Side-chain substitutions in a minibinder against a bacterial DUF5659 domain-containing protein

The site on this bacterial DUF5659 domain-containing protein posed a mixed chemical problem. Its helices presented small and branched nonpolar side chains, bordered by charged residues and by loops with exposed backbone groups. A partner had to cover the nonpolar surface without burying the polar groups unsatisfied.

Target sequence: MHPKTYETSDLDLSAVLMTAGVSLLDAYRNGDNRTTFSFDDAQECCEVIRRGYVAGTLSQPSCALLRNLRSLKWRLHQL

Starting binder, 67 residues in three helices: SKELRDMEEALADVVKRKLMRQGMSEKKATRIAKKVAAEVVSKAVASGSLAGFIELMNKVIEKYVSQ

Backbone model:
Amino acid sequence: MHPKTYETSDLDLSAVLMTAGVSLLDAYRNGDNRTTFSFDDAQECCEVIRRGYVAGTLSQPSCALLRNLRSLKWRLHQL
Amino acid sequence: SKELRDMEEALADVVKRKLMRQGMSEKKATRIAKKVAAEVVSKAVASGSLAGFIELMNKVIEKYVSQ
């Protein structure tokens, strides 16, 4: 089954999505040095999670968020 | 807050569509989706976290569908 995808170049949002349980499918660099993160959106929740993040009132477990951010930065270094 | 209500409404729409794709009537799917969205957002606020949001959503859906 082919899942819906959600793409963003926002590193912080990408870490939030991972912490919320969304799977990262791919990360790639386009011709202008921007990196796009592609997430599995089969549950159709990425926009819901983004709205929760933008609300600014929900905290993140700092250890999990920082671990995911570190993982994303490592992937950026490998591209 | 307005932003949390927006989140809840968006979640209710997602859950309603999921339930209708599984064969539930629109009336029942709407009623259940509202309950699910309210509980999921309430629990996320109580924990203060978006961690594990997908797992939480799925557990709450199963709770209300199994009734």

All structures and binding outcomes here are predictions, with no experimental measurements behind them.

In the starting model, the binder's first helix lay along target Glu44, Val48, Gly52 and Ala55. The loop after its second helix met target Leu58, Ser59 and Thr19, and its third helix began against target Ala20. All substitutions were made in the binder. Each mutant was built from and compared with the reference, the best design up to that point.

The first mutant combined Leu4→Ser, Lys18→Ser, Phe53→Met and Ile54→Val. Leu4 had touched target Ala55 and Leu58, and Lys18 had hydrogen-bonded to target Gln43. Phe53 and Ile54 had bonded backbone to backbone with target Ala20, together covering target Val22, Gln43, Cys45, Val48 and Ile49. After these substitutions, the binder showed a large loss in predicted affinity. No reliable bound structure emerged. Loss of nonpolar bulk was a plausible cause, though no single substitution could be blamed.

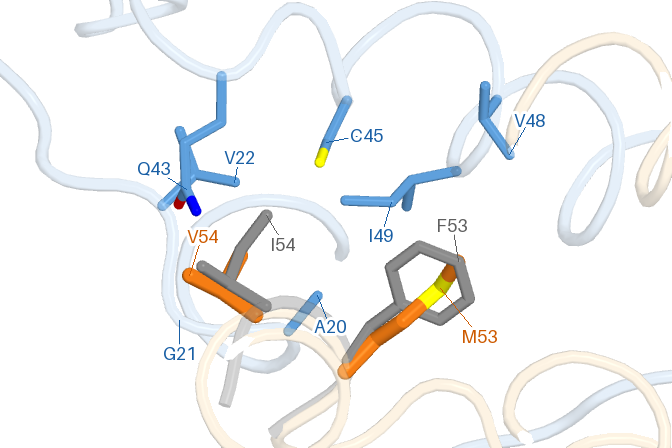
Ile54→Val and Phe53→Met near target Ala20, Val22, Cys45, Val48 and Ile49, with old side chains gray, new ones orange and target residues blue. In every panel, a dashed line is a polar contact in that particular model; the text follows the consensus of the predictions, so the two can differ.

Ala10→Pro and Arg21→Asp altered the first helix, where Ala10 had grazed target Val48 and Arg51, and Arg21 had formed a salt bridge with target Glu44. With this pair adopted, the target was predicted to be held more weakly. The binding geometry was uncertain. Proline, which lacks a backbone NH, may have disturbed the helix, and aspartate would have faced a like charge.

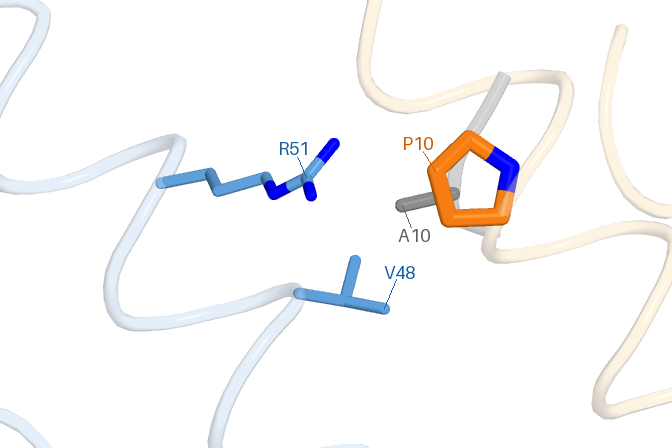
Ala10→Pro beside target Val48 and Arg51.

Leu11→Phe and Lys18→Pro replaced first-helix residues that had rested on target Val48 and bonded to target Gln43, respectively. The predicted verdict on binding was far worse. The mutant could not be placed reliably. A proline inside the helix, a ring too bulky for the leucine's space, or both could have been responsible.

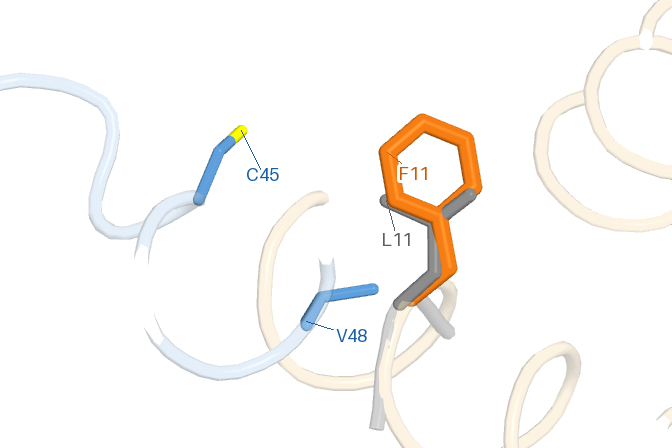
Leu11→Phe beside target Cys45 and Val48.

Gln22→Glu in the first helix and Val41→Ile in the second changed residues with no lasting target contact. The binder gained predicted affinity, and this mutant became the reference. Neither new residue engaged the target, although binder Ala10 now rested on target Arg51 and binder Ile54 left target Gln43. The contacts offered no clear explanation, and an effect on the binder's own fold was possible.

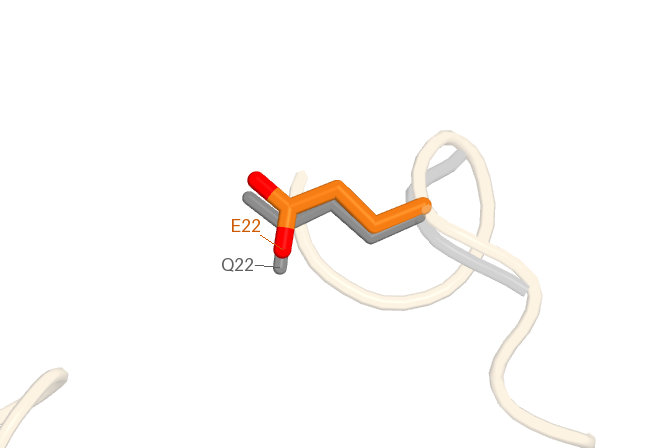
Gln22→Glu, with no target residue near enough to be drawn.

Met7→Trp came with the reversion Ile41→Val. Met7 had lain against target Val48, Gly52 and Leu58, while Ile41 lay off the interface. With both adopted, the modelled hold on the target weakened. Tryptophan kept methionine's partners, reached target Arg51 and hydrogen-bonded to the backbone of target Val48. However, binder Leu50 lost target Gly52, and binder Phe53 lost target Val48. The indole may have displaced its neighbors, or the reversion may have undone an earlier benefit.

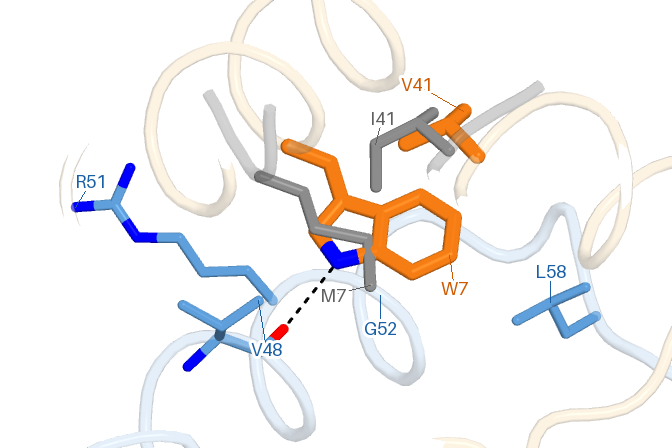
Met7→Trp and Ile41→Val, with target Val48, Arg51, Gly52 and Leu58.

Leu4→Pro, Met7→Ala, Leu11→Phe and Arg21→Pro all fell in the first helix. The leucines and methionine had covered target Val48, Gly52, Ala55 and Leu58, and the arginine had paired with target Glu44. Computed binding was judged far worse. No dependable complex was obtained, plausibly because prolines distorted the helix while its nonpolar face was reshaped and its arginine removed.

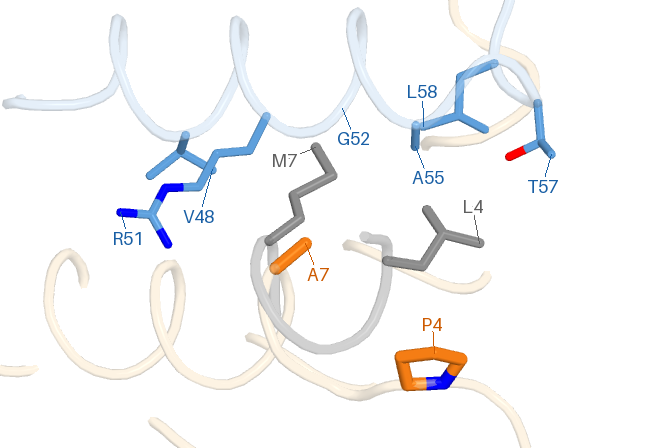
Met7→Ala and Leu4→Pro, overlaid on the reference pose, near target Val48, Gly52, Ala55 and Leu58.

Glu3→Asn, Ala51→His and Ile54→Leu followed. Glu3 had touched target Ala55, loop residue Ala51 had touched target Pro61, and Ile54 had fitted against target Gly21, Val22 and Cys45. The binder lost predicted affinity relative to the reference. Asn3 kept its contact, His51 skimmed target Thr19, and Leu54 retained only target Cys45. The backbone hydrogen bonds to target Thr19 and Ala20 disappeared, suggesting that the altered side-chain shapes had unseated the start of the third helix.

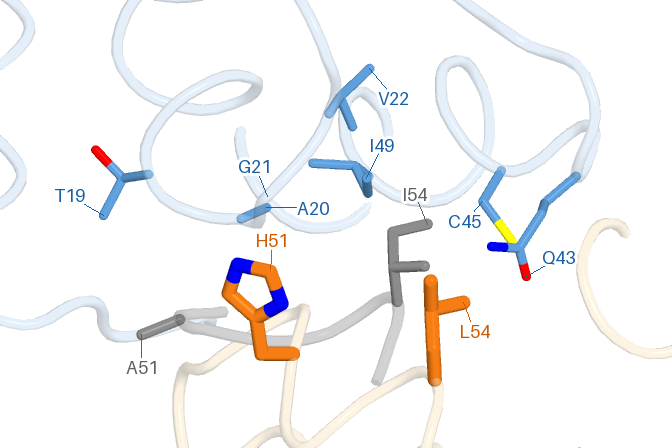
Ile54→Leu and Ala51→His near target Thr19, Ala20, Val22 and Cys45.

Ala51→Asn and Gly52→Met changed the binder's loop, where alanine had met target Pro61 and glycine had bonded to the backbone of target Thr19. With these in place, the target was expected to be held about as tightly, and the reference stayed. Asn51 still met target Pro61, and Met52 brushed target Ala20. Binder Ile54 lost its bond to target Ala20 but regained target Gln43. The contacts did not explain why losing backbone bonds cost so little.

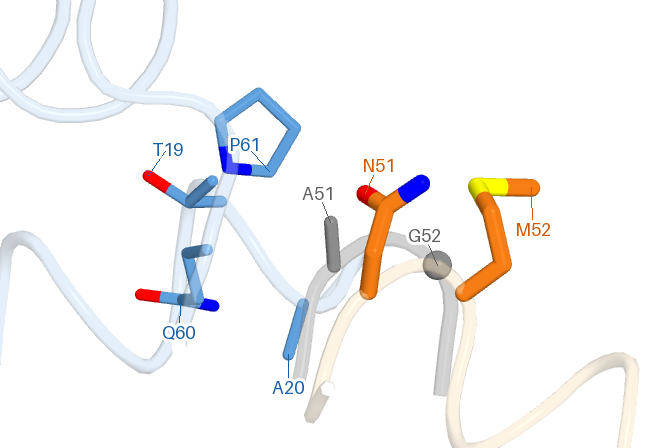
Ala51→Asn and Gly52→Met near target Thr19, Ala20, Gln60 and Pro61.

Leu4→Trp, Asp6→Tyr, Ser49→Tyr and Ala51→Gln spanned the first helix and loop. Leu4 had contacted target Ala55 and Leu58, and Ala51 target Pro61. Asp6 had only skimmed target Arg51, as Ser49 had target residues 58 to 61. The prediction for binding was far worse. No trustworthy pose was found. Every replacement was larger, so crowding was a reasonable guess.

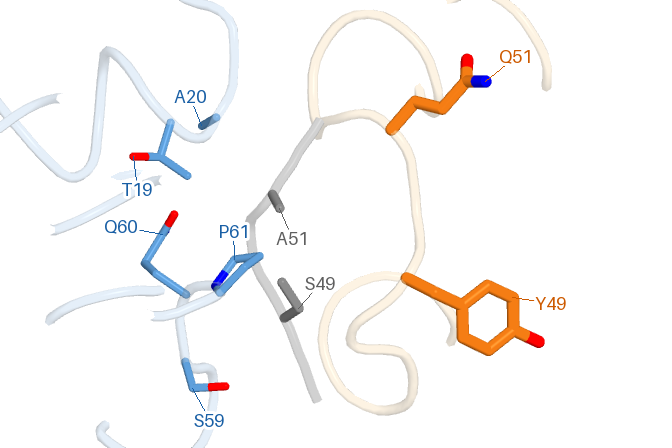
Ala51→Gln and Ser49→Tyr, overlaid on the reference pose, near target Thr19, Ser59, Gln60 and Pro61.

Met7→Val and Ala10→Leu were combined with Gly52→Ile and Met57→Thr. The first pair had covered target Val48, Arg51, Gly52 and Leu58. Binder Gly52 had bonded to target Thr19, and third-helix Met57 had touched target Gln43 and Cys45. Predicted affinity fell steeply after these changes. The complex was unresolved. The new β-branched residues may have fitted the backbone poorly, and valine and threonine lacked methionine's reach.

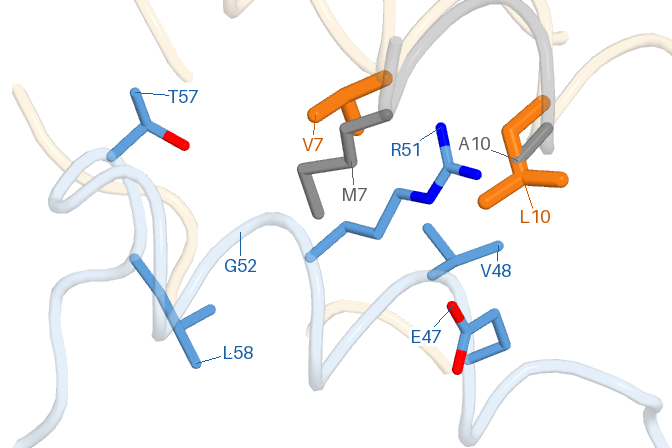
Met7→Val and Ala10→Leu near target Val48, Arg51, Gly52 and Leu58.

Glu3→Ile and Asn58→Thr replaced a first-helix residue lying on target Ala55 and a third-helix residue grazing target Gln43. With both adopted, the target was predicted to be held far more weakly. Those contacts persisted, and only the contact of binder Ala10 with target Arg51 was lost, too little to explain so large an effect.

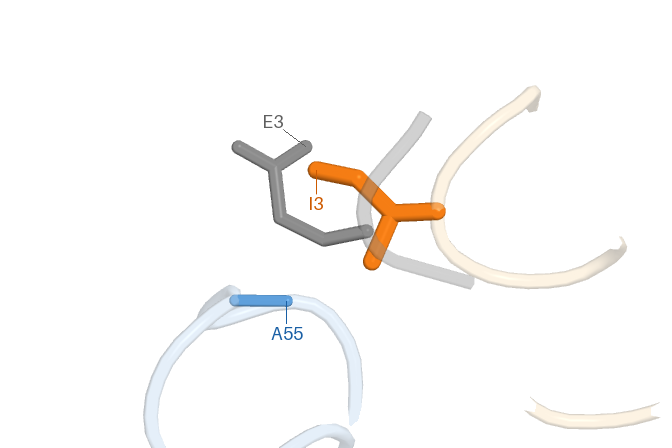
Glu3→Ile beside target Ala55.

Leu11→Phe was next paired with Arg21→Lys, at positions that had touched target Val48 and formed a salt bridge with target Glu44. The computed verdict was far worse binding. Both interactions survived, so the contacts gave no reason. Phe11 had now appeared repeatedly in much weaker predicted binders, which suggested a poor fit, although it was never tested alone.

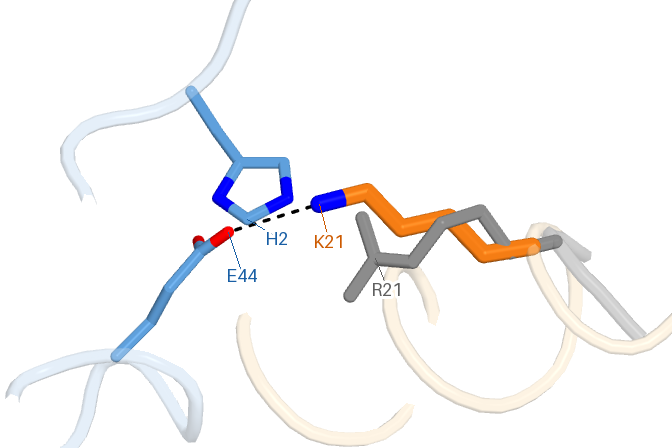
Arg21→Lys near target His2 and Glu44.

Leu11→Arg, Leu50→Glu and Met57→Leu came together. Leu11 had touched target Val48, and Met57 target Gln43 and Cys45. Loop residue Leu50 had nestled against target Gly52, Tyr53 and Leu58, its backbone bonded to target Ser59. The binder showed a large drop in expected affinity. Its position on the target was uncertain. Placing charges against nonpolar surface probably carried a heavy desolvation cost.

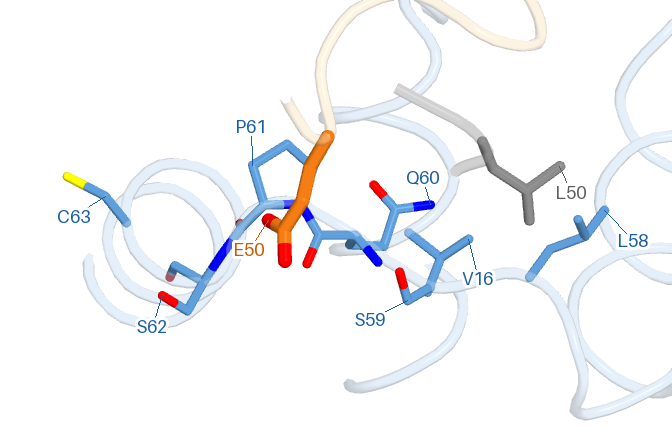
Leu50→Glu, overlaid on the reference pose, near target Val16, Leu58, Ser59 and Pro61.

Glu3→Tyr accompanied Gly48→Thr and Leu50→Asn. Glu3 had touched target Ala55, loop residue Gly48 had hydrogen-bonded to target Ser59, and Leu50 had occupied the patch around target Tyr53. With these adopted, the target was predicted to be held more tightly, and the mutant became the reference. Tyr3 lay on target Ala55, while Thr48 and Asn50 largely withdrew. Binder Ala44 and Val45 took over the bonding to target Ser59, and binder Leu4 reached target Thr57. The aromatic ring or the rearranged bonding may have outweighed the lost loop contacts.

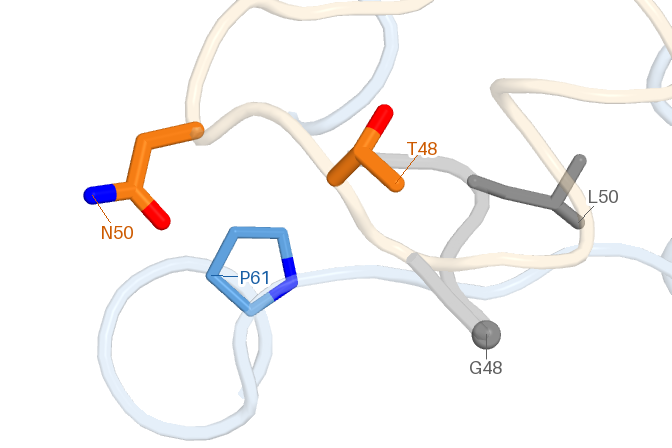
Leu50→Asn and Gly48→Thr near target Pro61, with the previous binder overlaid on the new pose.

Ala44→Val and Ala51→Glu came with the reversions Thr48→Gly and Asn50→Leu. Second-helix Ala44 had bonded to the backbone of target Ser59, Asn50 had brushed target Pro61, and the others had no persistent contact. Predicted binding was better, making this mutant the reference. The binder shifted, with Gly48 again bonding to target Ser59, Leu50 returning to target Gly52, Tyr53 and Leu58, and Val44 grazing target Thr57. Glu51 lay against target Thr19 and hydrogen-bonded to target Ser62, and binder Gly52 recovered its bond to target Thr19. The gain plausibly came from a reseated loop with a new polar contact, while Tyr3 was retained.

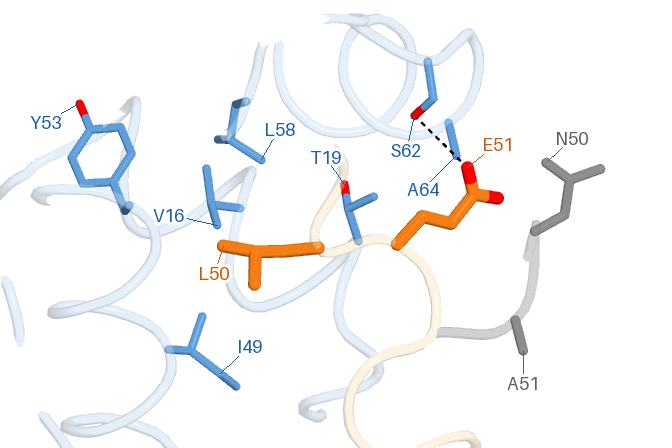
Asn50→Leu and Ala51→Glu near target Thr19, Tyr53, Leu58 and Ser62, with the previous binder overlaid on the new pose.

Ser49→Asn, Leu50→Val, Ile54→Thr and Asn58→Gly altered the loop and third helix. Leu50 and Ile54 had covered the patches around target Tyr53 and Val22, whereas Ser49 and Asn58 had lightly touched the target near Leu58 and Gln43. Afterward, the binder showed lower modelled affinity than the reference. In a shifted pose, Val50 moved to target Pro61, Asn49 bonded to the backbone of target Ser59, and Thr54 to that of target Ala20 and Gly21. The added hydrogen bonds apparently did not repay the lost nonpolar contacts, including that of binder Leu11 with target Val48.

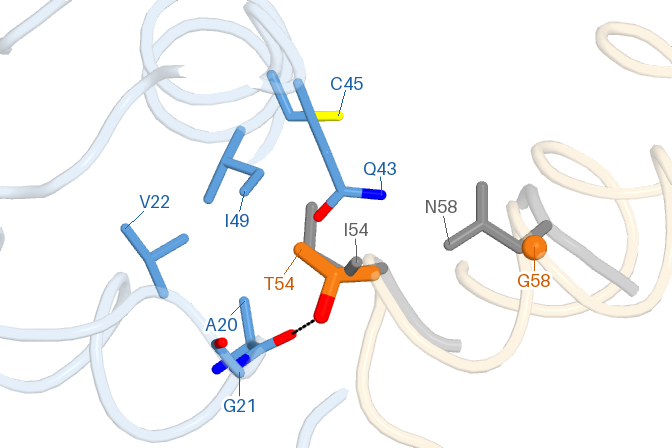
Ile54→Thr and Asn58→Gly near target Ala20, Gly21, Val22 and Gln43.

Ala10→His was combined with Glu22→Gln and Ser47→Ala. Of these helical residues, only Ala10 had steadily touched the target, at Arg51. With the set adopted, the expected hold on the target was much weaker. No reliable structure resulted. Histidine may have crowded target Arg51, though reverting position 22 could also have mattered.

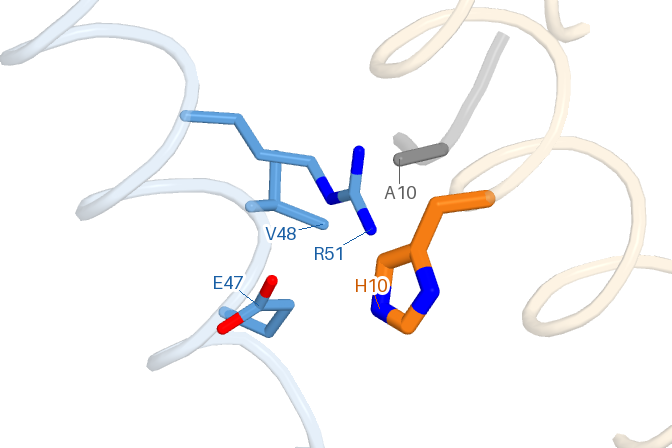
Ala10→His near target Glu47, Val48 and Arg51.

Val44→Arg and Leu50→Lys replaced a residue skimming target Thr57 and one seated on target Gly52, Tyr53 and Leu58. The predicted verdict was worse binding. The binder shifted, Arg44 bonded to the backbone of target Ser59, and Lys50 merely grazed target Pro61. Binder Glu51 and Gly52 both lost target Thr19. Lysine probably could not replace leucine on the nonpolar patch, loosening the loop.

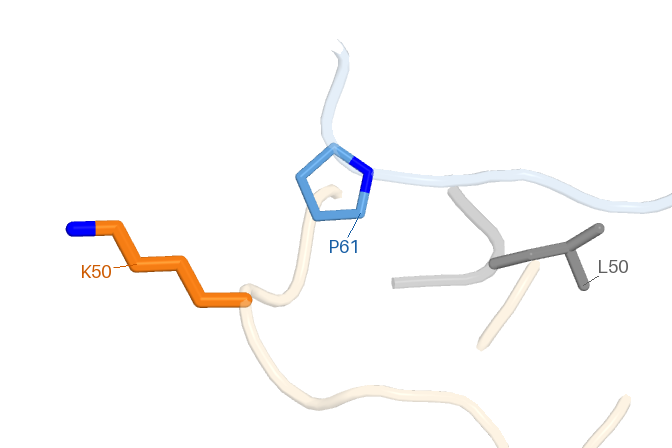
Leu50→Lys near target Pro61, with the previous binder overlaid on the new pose.

The best design overall was the mutant that restored Gly48 and Leu50. It differed from the start by Glu3→Tyr, Gln22→Glu, Val41→Ile, Ala44→Val and Ala51→Glu, and was predicted to bind far better, with a confidently modelled interface.

Final sequence: SKYLRDMEEALADVVKRKLMREGMSEKKATRIAKKVAAEVISKVVASGSLEGFIELMNKVIEKYVSQ

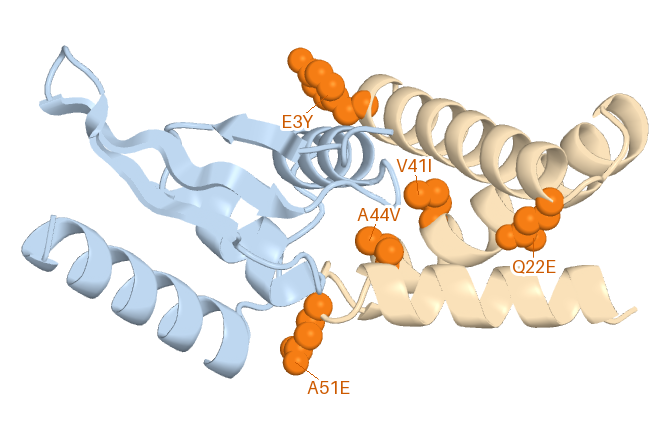
The final complex, with the target pale blue, the binder pale orange and side chains that differ from the start as orange spheres.

The predictions favored a first helix with a fitted nonpolar face: Tyr3 on target Val54 and Ala55, Leu4 on target Ala55 and Thr57, flexible Met7 and aliphatic Leu11 on target Val48, and small Ala10 beside target Arg51. Further along, binder Val14 touched target Glu44, whose charge was met by binder Arg17 and Arg21. In the loop, they favored Gly48 and Gly52 bonding to the backbones of target Ser59 and Thr19, Leu50 on the patch around target Tyr53, and Glu51 reaching target Ser62. The loop allowed some latitude, since each glycine and Leu50 was replaced in a mutant with no predicted loss. In the third helix, nonpolar Phe53, Ile54 and Met57 covered target Val22, Cys45, Val48 and Ile49, anchored by backbone bonds to target Ala20.

Because substitutions always came in groups, preferences at single positions remained inferences. On that basis, the predictions argued against prolines in the first helix, aromatic or charged residues at binder position 11, charge at position 50, resizing Leu4, Met7 or Ala10, reshaping Ile54, and trading fitted nonpolar contacts for extra hydrogen bonds.